# Tuning an antibody Fv against an antibiotic biosynthesis monooxygenase

The target is an antibiotic biosynthesis monooxygenase from Actinomycetota.

Target sequence: MILEHAWLTVIEGREAEFESAMAKAFAIIESAPGCHGAEVRRVVESLNYVLIVKWDSVKAHMEGFRTSPLFEEWRAATHHFYSEKPYVIHYSEPIAR

Starting Fv, numbered sequentially along each chain: VH: QVQLQESGPGLVKPSETLSLTCTVSGFTSIIANDHWVRQAPGKGLEWLGVISVSGEPEYNTPFTSRLTISVDTSKNQFSLKLSSVTAADTAVYYCARQPVFGGPHWGQGTLVTVSS VL: EIVLTQSPDFQSVTPKEKVTITCRASQSLDNRFHWYQQKPDQSPKLLIKHVKKLMSGIPSRFSGSGSGTDFTLTINSLEAEDAATYYCQQSSDEPDTFGQGTKLEIK

All structures and binding effects here come from computation, not from measurement.

## 1. Heavy V100L

Scored against the target, heavy V100L shows essentially no change in predicted affinity. Valine and leucine at this CDR-H3 position both rest against target Trp7 and Tyr87, so this aromatic patch seems to accept either size. The starting design remains the reference, the best design so far.

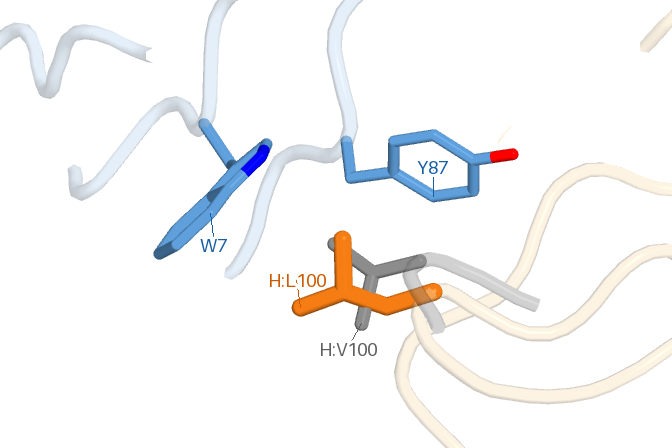
Heavy V100L beside target Trp7 and Tyr87, with the old side chain gray, the new one orange and target residues blue. Throughout, dashed lines are the polar contacts of just the one model drawn; only those that persist from model to model count as bonds in the text.

## 2. Heavy N33Q

Heavy N33Q sends predicted binding sharply downward. In CDR-H1, the asparagine hydrogen-bonds to the backbone of target Lys85 and lies against Lys85 and Tyr87. Glutamine may be too long for this site, though the mutant has no reliable modelled complex to confirm it. The reference stays.

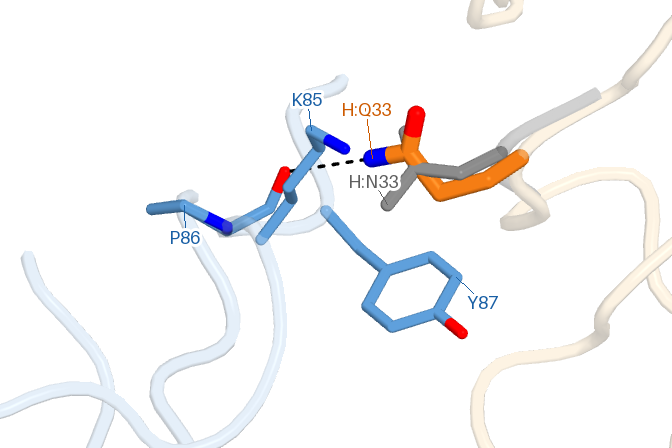
Heavy N33Q with target Lys85, Pro86 and Tyr87.

## 3. Heavy S52M and F101P, light N31W and R32S

With heavy S52M and F101P plus light N31W and R32S, predicted recognition is far poorer. In the reference, heavy Phe101 touches target Trp7, and light Arg32 hydrogen-bonds to the backbone of target Tyr82; the other two residues only graze the target. Losing those contacts may matter, but the mutant cannot be placed confidently and no mutation is isolated. All are dropped.

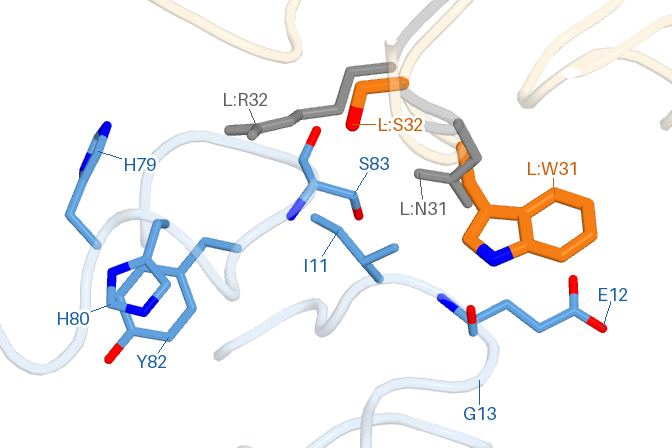
Light R32S and N31W, laid onto the reference pose, near target Ile11, Glu12, Tyr82 and Ser83.

## 4. Heavy E56D

Heavy E56D improves predicted target engagement relative to the reference. Both acids at this CDR-H2 position form salt bridges with target Arg66 and Lys85. Aspartate gives up contact with target Met62, while its backbone gains a hydrogen bond to Lys85. The shorter acid may seat the loop better. This mutant becomes the reference.

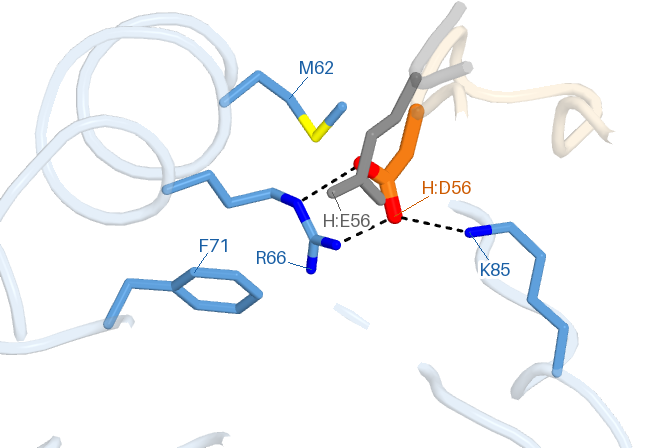
Heavy E56D with target Met62, Arg66 and Lys85.

## 5. Heavy N33Q

On this background, heavy N33Q is predicted to be a worse binder than the reference. Its hydrogen bond moves from the backbone of target Lys85 to that of Pro86. Heavy Asp56 also loses its backbone hydrogen bond, and light Arg32 leaves target Ile11, suggesting that the extra length shifts the interface. The mutation is discarded.

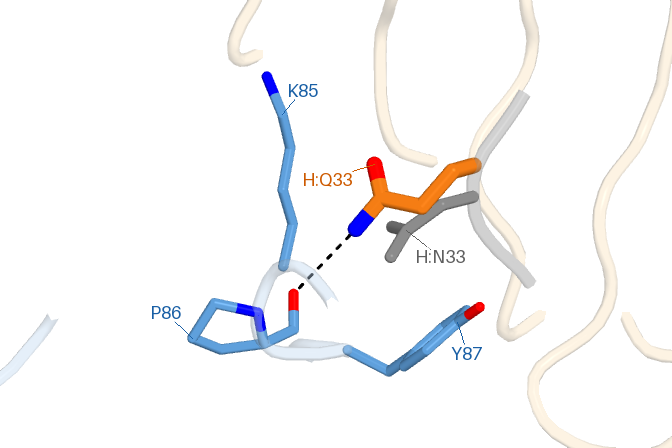
Heavy N33Q beside target Lys85, Pro86 and Tyr87.

## 6. Light D30E

The affinity of light D30E is estimated to be higher than that of the reference. In CDR-L1, aspartate only brushes target Ile11. Glutamate lies against Ile11 and Arg14 and forms a salt bridge with the latter, so its extra methylene probably brings the charge within reach. The mutation is carried forward.

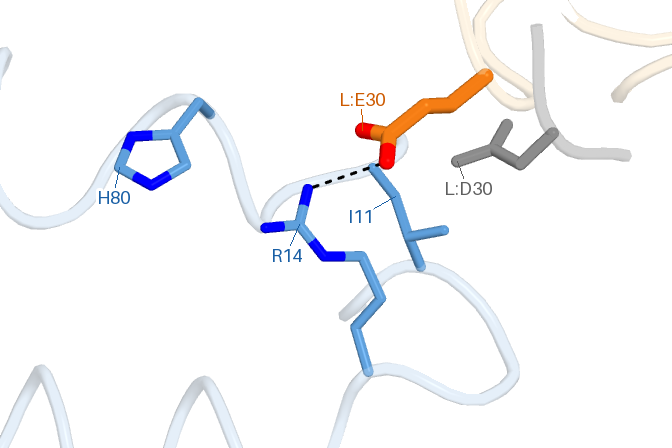
Light D30E with target Ile11, Arg14 and His80.

## 7. Heavy N33Q

Scored in the updated reference, heavy N33Q shows a large loss in predicted affinity. Glutamine hydrogen-bonds to the backbones of both target Lys85 and Pro86, but lacks asparagine's packing against Lys85. An additional hydrogen bond does not guarantee a better fit. The reference is unchanged.

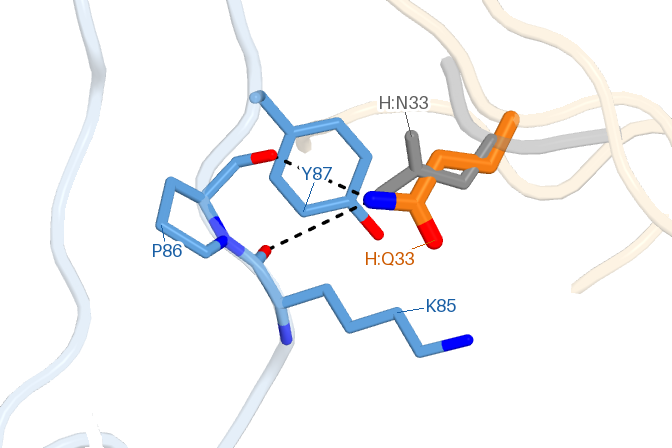
Heavy N33Q near target Lys85, Pro86 and Tyr87.

## 8. Heavy N33Q, S54I, E58D and V100L

Together, heavy N33Q, S54I, E58D and V100L move predicted binding upward. In CDR-H2, heavy Ser54 touches target Met62 and hydrogen-bonds to His90 and the Val88 backbone. Isoleucine trades those bonds for packing across target Met62, Val88, Ile89 and His90, a largely hydrophobic patch.

Heavy Asp58 keeps the salt bridge to target Lys85, heavy Leu100 keeps its aromatic neighbours, and heavy Gln33 adds a bond to the target Pro86 backbone. Burying the isoleucine is a plausible source of the gain, but no mutant isolates it. All four mutations enter the reference.

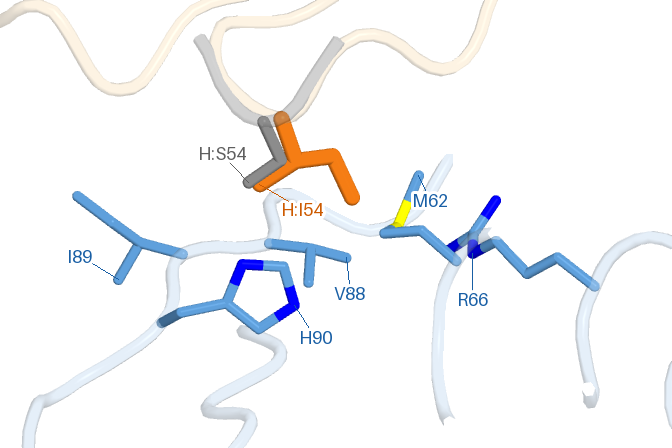
Heavy S54I with target Met62, Val88, Ile89 and His90.

## 9. Heavy Q33N and D58E, light N31D

With heavy Q33N and D58E plus light N31D, predicted recognition is better. The restored heavy Asn33 keeps the hydrogen bond to the target backbone at Pro86 but not at Lys85, and heavy Glu58 still pairs with Lys85. Light Asp31 retains contact with target Ile11 and adds packing and a hydrogen bond to Ser83. These contributions cannot be separated, and all three mutations are carried forward.

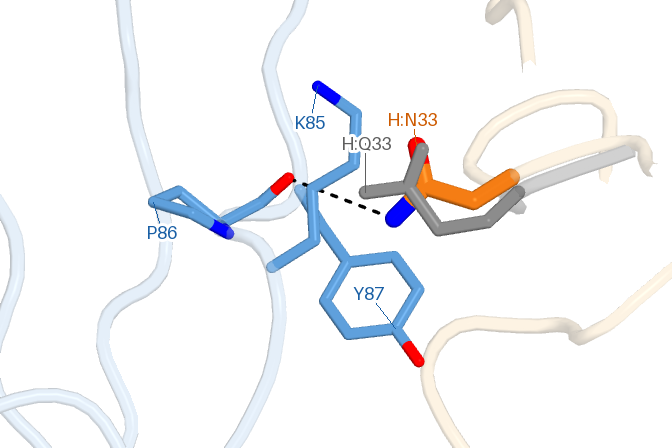
Heavy Q33N with target Lys85, Pro86 and Tyr87.

## 10. Heavy Q98W, L100M and F101Y, light E94Y

Heavy Q98W, L100M and F101Y with light E94Y greatly reduce predicted engagement. The heavy mutations reshape CDR-H3 where it faces target Trp7 and Tyr87, and the light one removes the acid paired with target Arg75. Crowding is possible, but there is no dependable pose to show it. The reference stands.

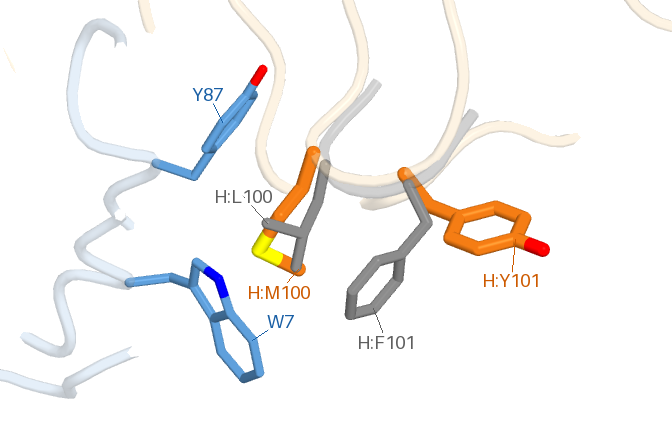
Heavy L100M and F101Y, laid onto the reference pose, with target Trp7 and Tyr87.

## 11. Light R32Y

Light R32Y is predicted to be a far worse binder than the reference. Arginine hydrogen-bonds to the backbone of target His80, whereas tyrosine bonds to those of Tyr82 and Ser83 and touches Ile11. Meanwhile, heavy Asn33 and light Asp31 lose their hydrogen bonds, and the latter approaches the like-charged target Glu12. The ring seems to fit at the expense of other contacts, and arginine is kept.

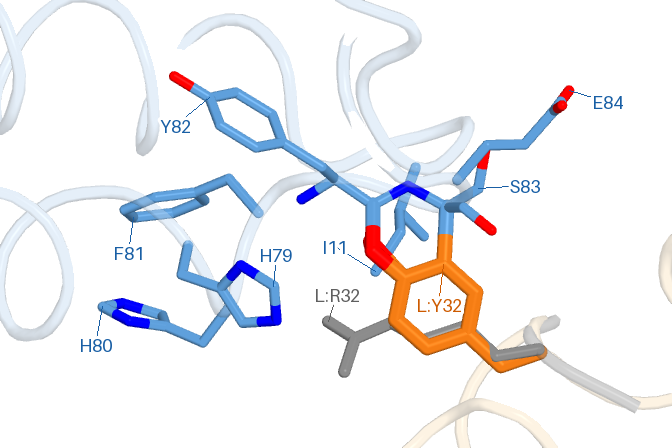
Light R32Y with target Ile11, His80, Tyr82 and Ser83.

## 12. Heavy I31T

The affinity of heavy I31T is estimated to be far below that of the reference. This CDR-H1 isoleucine rests on target Ile89; threonine instead touches Tyr87 and hydrogen-bonds to the Val88 backbone. Some light-chain contacts with target Ser83 also disappear. The polar bond apparently cannot replace the hydrophobic contact, so isoleucine stays.

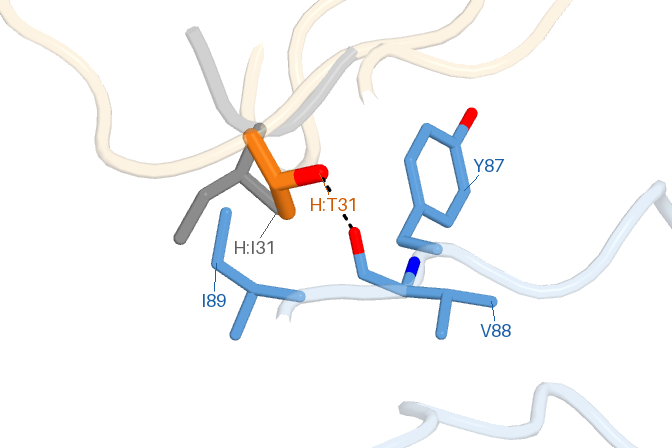
Heavy I31T with target Tyr87, Val88 and Ile89.

## 13. Heavy N33S

Scored against the target, heavy N33S shows a large loss in predicted affinity. No trustworthy complex emerges, but serine may be too short to reach the target Pro86 backbone as asparagine does. With glutamine also losing as a single mutation, length seems important here. The reference holds.

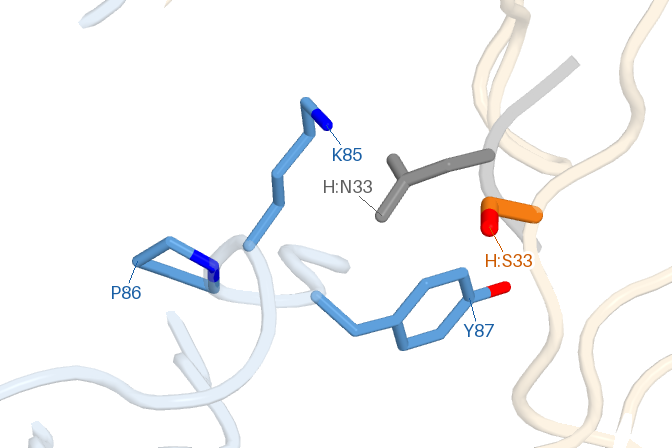
Heavy N33S with target Lys85, Pro86 and Tyr87.

## 14. Light E94S

Light E94S leaves predicted binding about level. Serine in CDR-L3 loses the salt bridge to target Arg75 and finds no lasting partner. That bridge seems to contribute little, perhaps because water competes for both charges. The reference keeps glutamate.

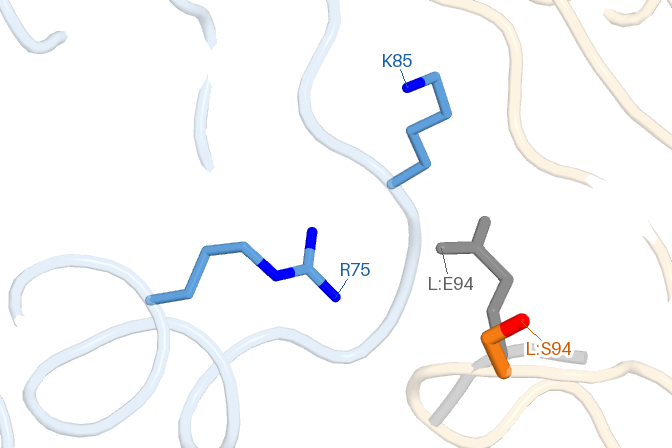
Light E94S with target Arg75 and Lys85.

## 15. Heavy N33E and E58Q, light K49R

With heavy N33E and E58Q plus light K49R, predicted recognition is far poorer. Heavy Glu33 lacks the amide that donates a hydrogen bond to the target backbone, and heavy Gln58 lacks the charge that pairs with target Lys85. The light framework mutation preserves the charge facing target Glu84. The mutant's placement is uncertain and the cause unresolved; none is kept.

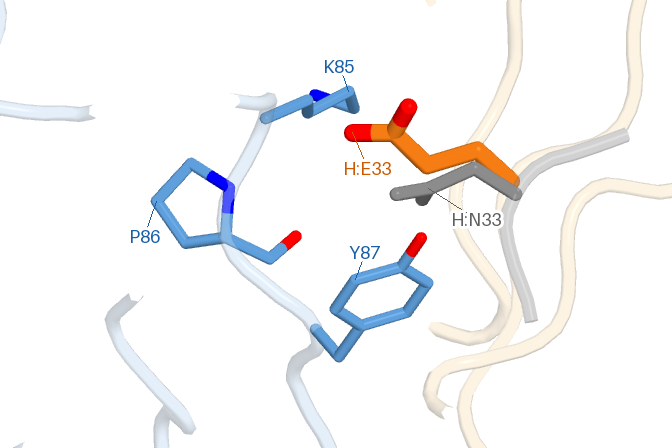
Heavy N33E, laid onto the reference pose, with target Lys85, Pro86 and Tyr87.

## 16. Heavy S52F, light D31N and E94T

Heavy S52F with light D31N and E94T strongly reduces predicted engagement. Heavy Ser52 sits just beside target Val88, where a ring may not fit. The light mutations replace the acids contacting target Ser83 and Arg75. Without a reliable complex, these remain only candidate causes. The reference is retained.

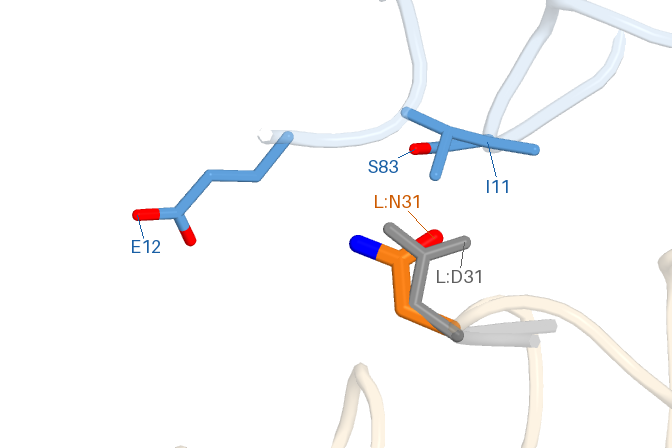
Light D31N, laid onto the reference pose, with target Ile11, Glu12 and Ser83.

## 17. Heavy S52G, light D31W and S91A

Heavy S52G with light D31W and S91A is predicted to be a worse binder than the reference. Both serines make only marginal contact. Light Trp31 still touches target Ile11 and Ser83 but lacks aspartate's hydrogen bond. The salt bridges from light Glu30 to target Arg14 and from heavy Glu58 to target Lys85 also vanish, which may contribute. The mutations are dropped.

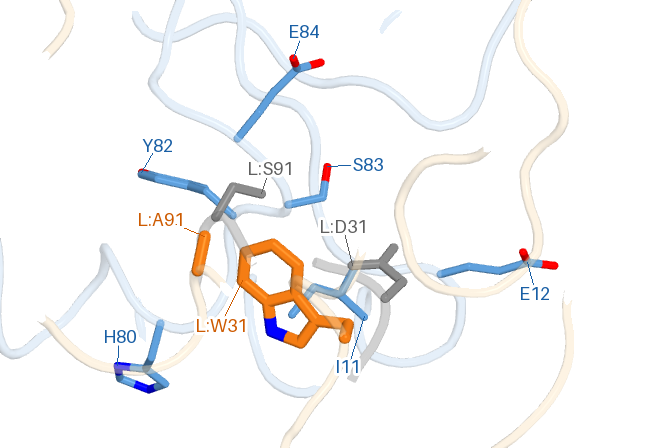
Light D31W and S91A with target Ile11, Glu12, Ser83 and Glu84.

## The final design and what the target favors

Mutant 9 is the overall best, with predicted binding far better than at the start. It carries heavy S54I, E56D and V100L and light D30E and N31D.

Final Fv: VH: QVQLQESGPGLVKPSETLSLTCTVSGFTSIIANDHWVRQAPGKGLEWLGVISVIGDPEYNTPFTSRLTISVDTSKNQFSLKLSSVTAADTAVYYCARQPLFGGPHWGQGTLVTVSS VL: EIVLTQSPDFQSVTPKEKVTITCRASQSLEDRFHWYQQKPDQSPKLLIKHVKKLMSGIPSRFSGSGSGTDFTLTINSLEAEDAATYYCQQSSDEPDTFGQGTKLEIK

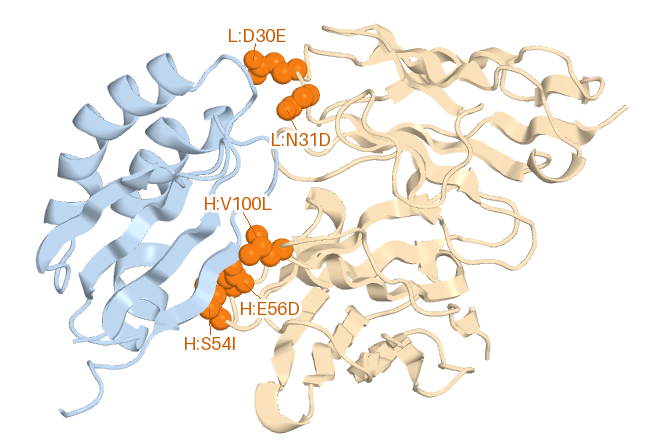
The final complex, with the target pale blue, the binder pale orange and side chains that differ from the start as orange spheres.

Along the target's strands, the predictions favor hydrophobic side chains: heavy Ile31 on target Ile89, heavy Ile54 between target Met62 and His90, and valine or leucine at heavy 100, with heavy Phe101, over target Trp7. The target backbone is best served by hydrogen-bond donors of suitable reach, heavy Asn33 and light Arg32.

They also favor well-placed acids: heavy Asp56 at target Arg66 and Lys85, another acid at heavy 58, and light Glu30 at target Arg14. Light Asp31 at target Ser83, like heavy Ile54, is supported only in combination, while the salt bridge from light Glu94 appears dispensable.

The predictions argue against lengthening or shortening heavy Asn33, against threonine at heavy 31, and against tyrosine at light 32. Bulky residues at heavy 52 or light 31 and extensive changes to CDR-H3 also look unfavorable, though that evidence comes only from combined mutations.